The binder covers a mostly helical surface of a MarR family transcriptional regulator from Cryobacterium, where small and nonpolar side chains lie among arginines and a lysine. The structures here are computed, so read every effect on binding as a prediction, not a measurement.

Target sequence: MADQVDRILEQWQAEKPELDVSPMAVIGRLSRTALAVDSRLAVTFARYGLDASVFDVLATLLRSGAPYRVSPAALARDAMISSSAVAQRLNKLQSRGLVSRAANPDDGRGTLVALTEAGRRLIDAALAPHVETERTLIAGLSREEQATLVGLLQRISAAAAHDT

Starting minibinder, 64 residues: SALEALIAEYEKYEMTDEQRREFENVKEAAELYEKFQEENGEATEENVQELVENTEAKFRRVLF

The two are predicted to dock like this:
Amino acid sequence: MADQVDRILEQWQAEKPELDVSPMAVIGRLSRTALAVDSRLAVTFARYGLDASVFDVLATLLRSGAPYRVSPAALARDAMISSSAVAQRLNKLQSRGLVSRAANPDDGRGTLVALTEAGRRLIDAALAPHVETERTLIAGLSREEQATLVGLLQRISAAAAHDT
Amino acid sequence: SALEALIAEYEKYEMTDEQRREFENVKEAAELYEKFQEENGEATEENVQELVENTEAKFRRVLF
């Protein structure tokens, strides 16, 4: 079936017949797939009053283990978003009562970020539904196809990080 | 509601099958988020306006 990426490739082939645009089939589909997946995950997040970014912060705190407290630096390092985006998300989460800041017992001038009881309950409730949504999205792939896809994505990611 | 009016406005656009699926996800997420706000006493004027603005931006990304 022709999709938007196929249409774009056809347009480029007509306008620039001498240019091999076949890499766009792979990279264009990767980009479109990420957007489609994000839109579907957003439905599940919304059931819990979350979006991807605040979910990521809460999930990172939960993964740190009881008592679910980390420094802001450790949180920024372990989250999937930038450190500046982490700070903005922490302010939003604190205003909603889902995280708190407390003095760092090992650093008298530092603070720790912690899940509140409400934050812990919320991420605990959202986690399994979120994973089930992800499972549904990949259910059409065999386990072997999933493993192959992971490896292929890792190779592309490594190439993107390499600057020589 | 303001969200309902926004949805009705953008539903008028002609869409590919792929765009329709993404639009429906954005719509459903917005409706669920609105429900969450109402059920949790968070449907303030500011929060509702933010939801509507964010949803419009997402609809436009799907369509344009």

Each trial makes one or more swaps in the baseline, the best binder so far.

## Trial 1: Position 33

Does Y33R bind better or worse than the baseline? Far worse, by prediction. On the binder's second helix, Tyr33 lies against the target's Ala46, Gly49 and Leu50. With arginine, no reliable binding arrangement emerges, perhaps because a charge suits this uncharged patch poorly.

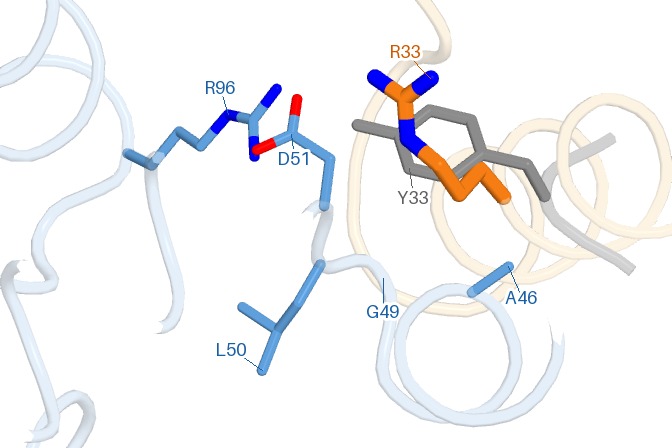
Y33R near the target's Ala46, Gly49 and Leu50, with the old side chain gray, the new one orange and target residues blue. In every panel, a dashed line is a polar contact in that particular model; some don't hold up in repeat predictions, and the text doesn't count them.

## Trial 2: Positions 22 and 25

Would E22Y/N25Y give a better binder? No, a much worse one is predicted. The binder's Glu22 only grazes the target, while Asn25 hydrogen-bonds to the target's Ser39 and touches Val43. The variant has no dependable placement. Two bulky rings may crowd the helices, but either swap could be responsible.

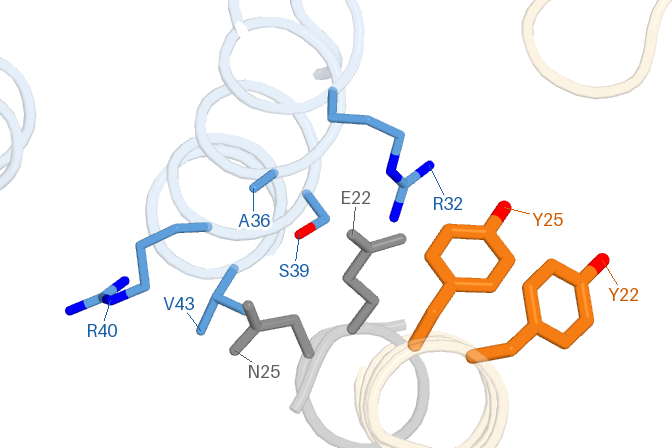
E22Y/N25Y laid onto the earlier design's pose, near the target's Arg32, Ala36, Ser39, Arg40 and Val43.

## Trial 3: Position 32

With L32M, would the binder hold on more firmly? No, its modelled hold is far weaker. The binder's Leu32 rests against the target's Ala46 and Arg47, whereas the methionine variant finds no convincing fit. Leucine's branched shape may matter, though the contacts do not explain so large a loss.

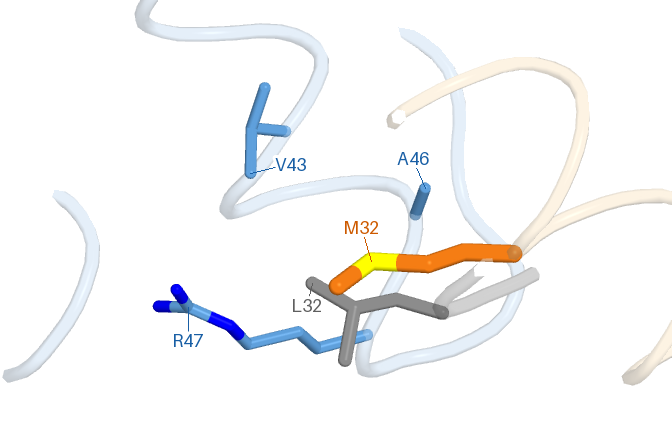
L32M beside the target's Val43, Ala46 and Arg47.

## Trial 4: Positions 36 and 61

Will F36Y/R61E let the binder engage more strongly? Yes, stronger binding is predicted, and this becomes the baseline. The binder's Tyr36 covers the target's Tyr48 and Gly49, as phenylalanine did. On the binder's third helix, Arg61 brushed the target's Leu35, and Glu61 makes no lasting contact. Replacing a positive charge with a negative one may suit this arginine-rich surface, but the pair's effects are not separated here.

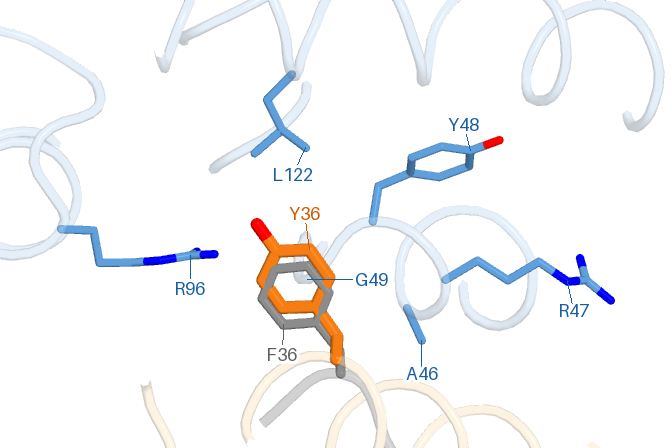
F36Y beside the target's Tyr48, Gly49 and Leu122.

## Trial 5: Positions 36 and 50

Should Y36S/E50D leave binding intact or change it? Expect a change for the worse. The binder's Asp50 keeps the salt bridge that Glu50 made with the target's Lys92, but Ser36 loses the target's Tyr48 and scarcely reaches Gly49. The binder's Leu32 and Tyr33 also lose contacts. The missing ring is the likelier cause, though neither swap is tested alone.

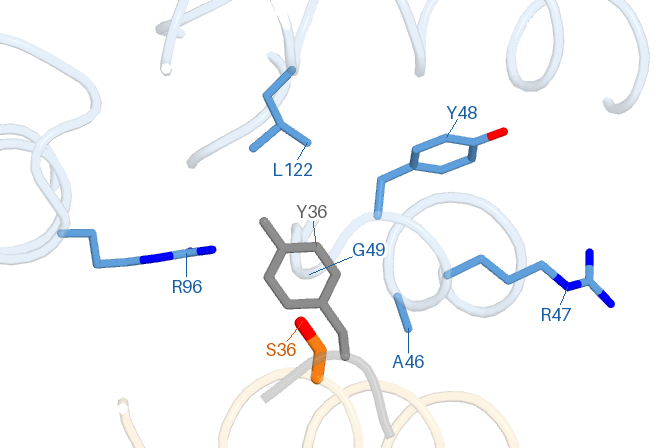
Y36S beside the target's Tyr48, Gly49 and Leu122.

## Trial 6: Position 29

How would affinity compare with A29F as the only difference? Predicted affinity is lower. The binder's Ala29 sits against the target's Ala42 and Val43; phenylalanine keeps Ala42 but trades Val43 for Ala46 and Asp51. The binder's Asn25 loses its hydrogen bond and Glu28 its salt bridge, suggesting that the ring disturbs a close fit.

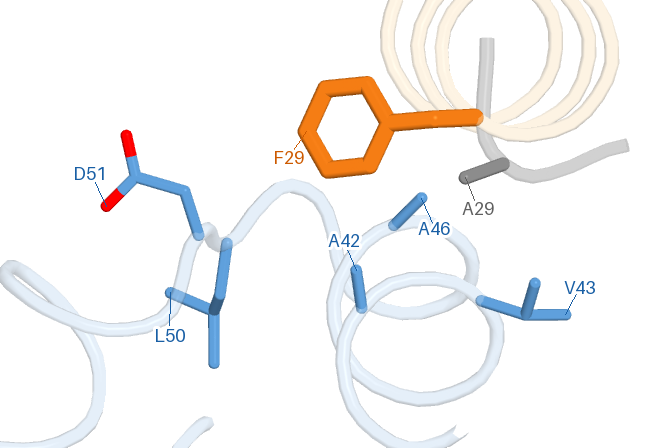
A29F among the target's Ala42, Val43, Ala46 and Asp51.

## Trial 7: Position 42

Is binding better or worse with E42W? Neither; the prediction is about the same, so the baseline stays. In a binder loop, Glu42 forms a salt bridge with the target's Arg96. Tryptophan lies against that arginine instead, plausibly replacing charge attraction with the contact of a broad ring.

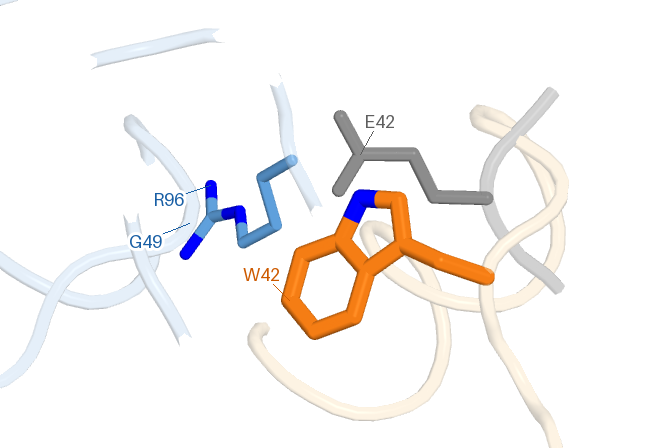
E42W near the target's Gly49 and Arg96.

## Trial 8: Position 28

Would E28S make a better binder? No, an equivalent one by prediction, and it is not kept. The binder's Glu28 touches the target's Val43 and pairs with Arg47; serine retains only Val43. The salt bridge seems dispensable, as is common where water competes for both charges.

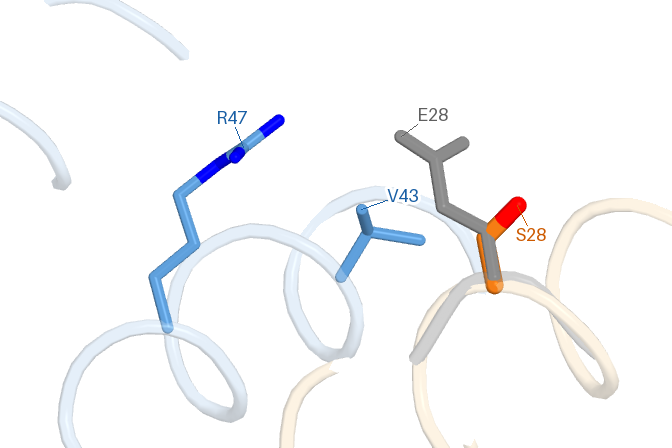
E28S beside the target's Val43 and Arg47.

## Trial 9: Position 22

Would E22I give a firmer hold? Yes, the computed hold is firmer, and the swap joins the baseline. The binder's Glu22, by now in a salt bridge with the target's Arg32, gives way to an isoleucine against the target's Leu35 and Ala36. The binder's Glu61 also settles against Leu35. Covering this nonpolar patch appears to be worth more than the charge pair.

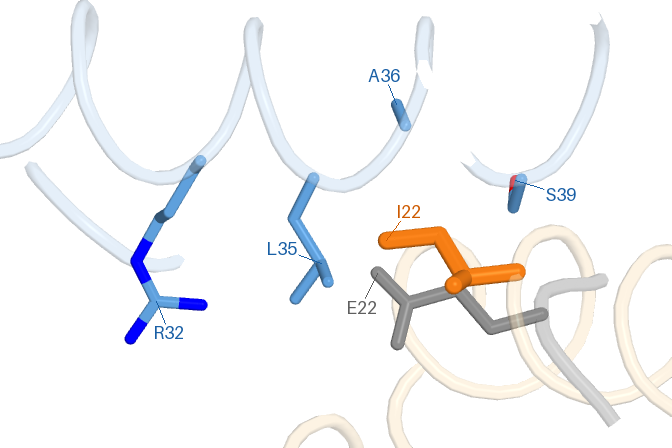
E22I near the target's Arg32, Leu35, Ala36 and Ser39.

## Trial 10: Positions 29 and 36

Will A29K/Y36F strengthen engagement? No, it is predicted to be far weaker. No trustworthy complex emerges to replace the binder's Ala29 contacts with the target's Ala42 and Val43, or Tyr36's with Tyr48 and Gly49. Phenylalanine served at 36 in the starting design, so suspicion falls on the long, charged lysine.

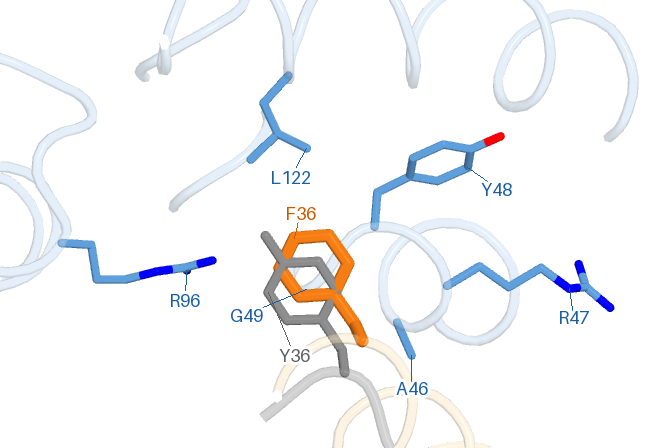
Y36F beside the target's Tyr48, Gly49 and Leu122.

## Trial 11: Positions 18 and 42

Should E18R/E42H change binding? Yes, the model has it changing greatly for the worse. The binder's Glu18 forms a salt bridge with the target's Arg32, so arginine here puts like charges together. The binder's His42 also loses Glu42's link to the target's Arg96. Repulsion is a plausible cause, but both swaps may contribute.

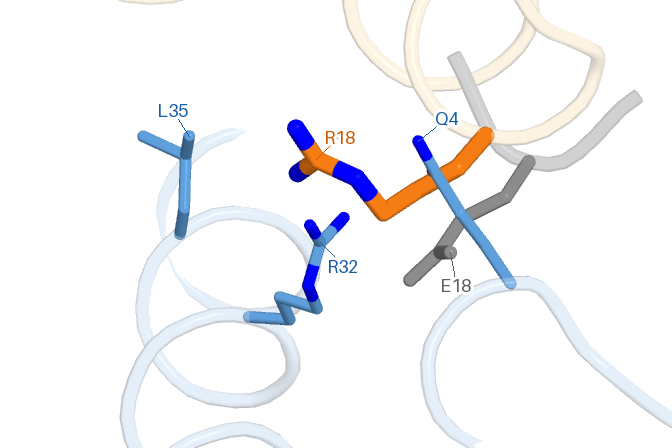
E18R near the target's Gln4, Arg32 and Leu35.

## Trial 12: Positions 29 and 36

How does affinity compare after A29Q/Y36F? It is computed to be lower. Both new side chains keep their predecessors' partners on the target: Ala42 and Val43 for Gln29, Tyr48 and Gly49 for Phe36. However, the binder's Asn25 slips off Val43. The contacts explain little, though extra bulk at 29 again accompanies a loss.

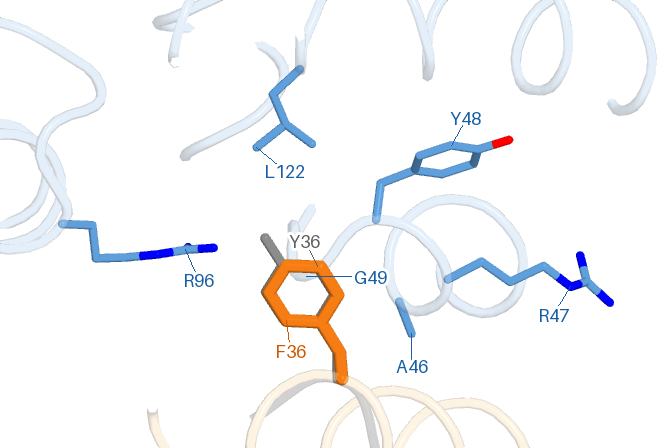
Y36F near the target's Arg47, Tyr48 and Gly49.

## Trial 13: Position 33

Does Y33A bind better or worse? Neither; predicted binding is about level, and the baseline stands. Alanine gives up the tyrosine's contacts with the target's Gly49 and Leu50 and only skims Ala46. The ring thus appears optional, which suggests that Y33R suffered from what arginine brought.

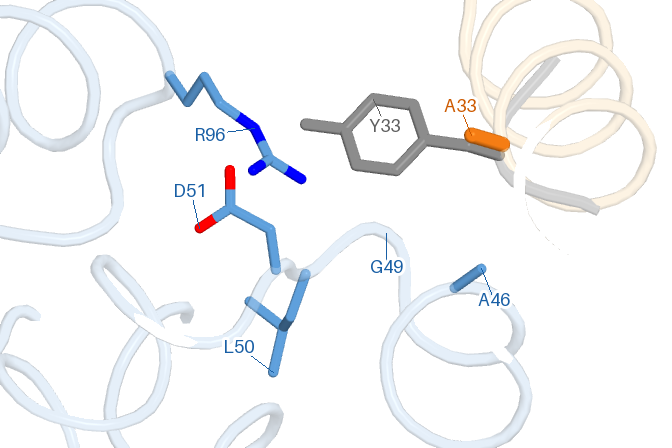
Y33A near the target's Ala46, Gly49 and Leu50.

## Trial 14: Positions 18 and 33

Would E18R/Y33L yield a better binder? No, the prediction is far worse. The binder's Arg18 hydrogen-bonds to the backbone of the target's Arg32, but repulsion replaces the salt bridge. Leu33 keeps the target's Ala46 and Gly49, losing Leu50, and the whole binder shifts. Since even alanine is tolerated at 33, the charge reversal is the stronger suspect.

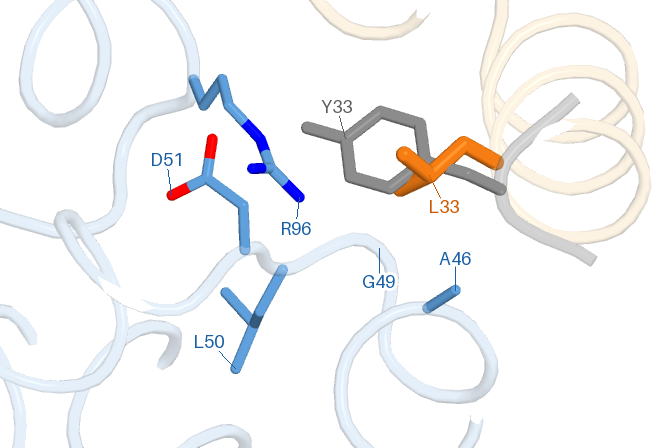
Y33L near the target's Ala46, Gly49 and Leu50.

## Trial 15: Positions 22 and 33

With I22M/Y33D, would the hold be firmer? No, it is modelled as less firm. Methionine covers the target's Leu35 and Ala36, as isoleucine did, while aspartate leaves Gly49 and Leu50 and hardly meets Ala46. Alanine lost those contacts harmlessly, so the cost may lie in aspartate's charge or methionine's flexibility.

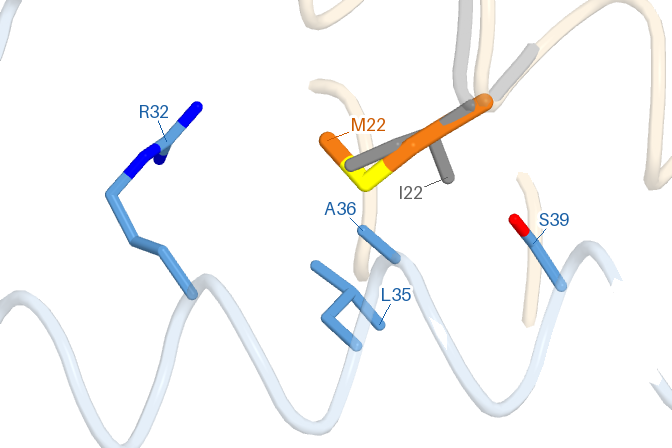
I22M near the target's Arg32, Leu35, Ala36 and Ser39.

## Trial 16: Positions 10 and 33

Will Y10F/Y33Q engage the target more strongly? No, about as strongly by prediction, and neither swap is kept. Position 10, on the binder's first helix, has no persistent target contact with either ring. Glutamine at 33 retains the target's Ala46 and Gly49 and hydrogen-bonds to Leu50's backbone, so a polar but neutral residue seems acceptable.

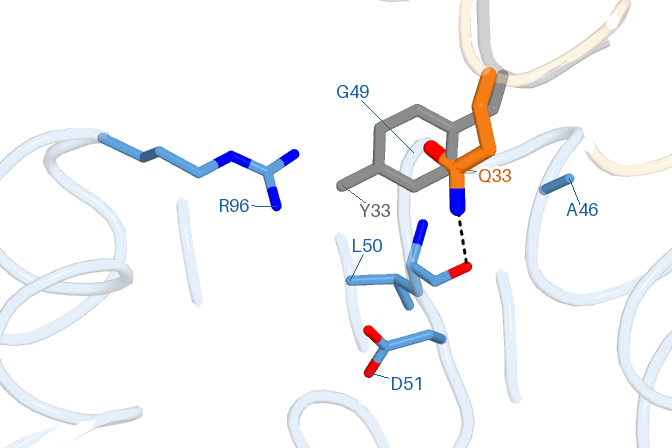
Y33Q near the target's Ala46, Gly49 and Leu50.

## Trial 17: Position 26

Should V26F leave binding intact or change it? Expect a change for the better, making this the new baseline. The binder's Val26 just reaches the target's Ser39, whereas phenylalanine spreads across Leu35, Asp38, Ser39 and Ala42. The binder's Ile22, Asn25 and Leu32 each give up some contact, but filling this apparently vacant space seems to outweigh that.

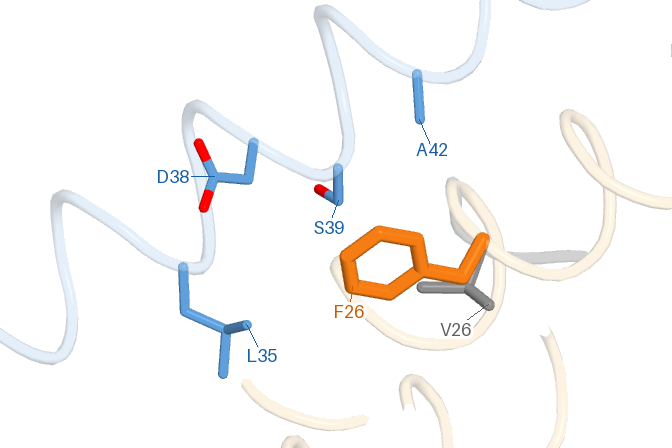
V26F among the target's Leu35, Asp38, Ser39 and Ala42.

## Trial 18: Position 36

How would affinity compare with Y36F alone? Predicted affinity is comparable, so tyrosine stays. Either ring covers the target's Tyr48 and Gly49, and the hydroxyl seems to add little. Although the baseline has since changed, this points toward R61E for the gain in trial 4, and toward position 29 for the losses in trials 10 and 12.

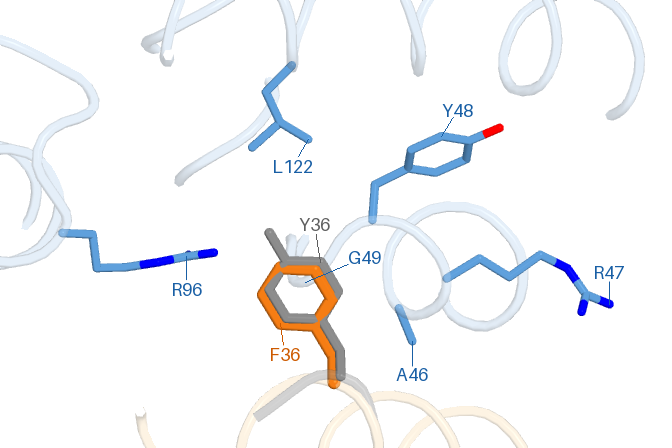
Y36F near the target's Tyr48, Gly49 and Leu122.

## What this target wants

The best design carries E22I/V26F/F36Y/R61E. It is predicted to bind far better than the start, with a confidently modelled interface.

Final sequence: SALEALIAEYEKYEMTDEQRRIFENFKEAAELYEKYQEENGEATEENVQELVENTEAKFREVLF

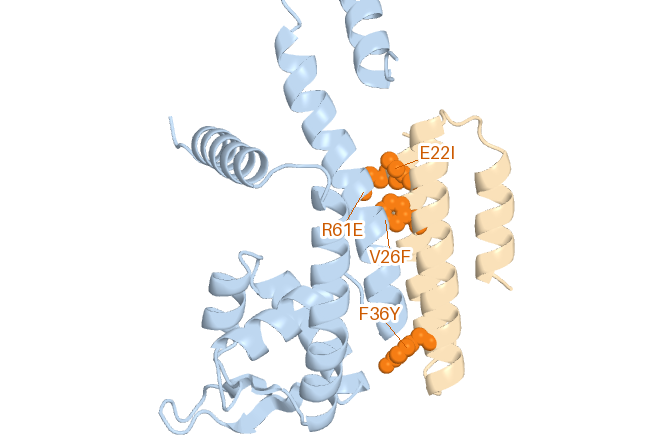
The final complex, with the target pale blue, the binder pale orange and side chains that differ from the start as orange spheres.

The predictions favor a close, largely nonpolar fit along the binder's second helix: isoleucine at 22 against the target's Ala36, phenylalanine at 26 between Leu35 and Ala42, a small alanine at 29 against Ala42 and Val43, leucine at 32 on Ala46, and an aromatic ring at 36 over Tyr48 and Gly49. The binder's Asn25 adds a hydrogen bond to the target's Ser39, though it is never changed alone.

Around that core, they lean toward glutamate at binder positions 18 and 61, on evidence from paired swaps. The binder's Asn47 and Glu50 meet the target's Lys92, and Glu42 pairs with Arg96. There is latitude on the binder: 28 accepts serine, 42 tryptophan, and 33 alanine or glutamine.

The predictions discourage bulk at binder position 29, methionine at 32 and arginine at 33. Less certainly, they argue against aspartate at 33, a small residue at 36, tyrosines at both 22 and 25, and a positive charge facing the target's Arg32.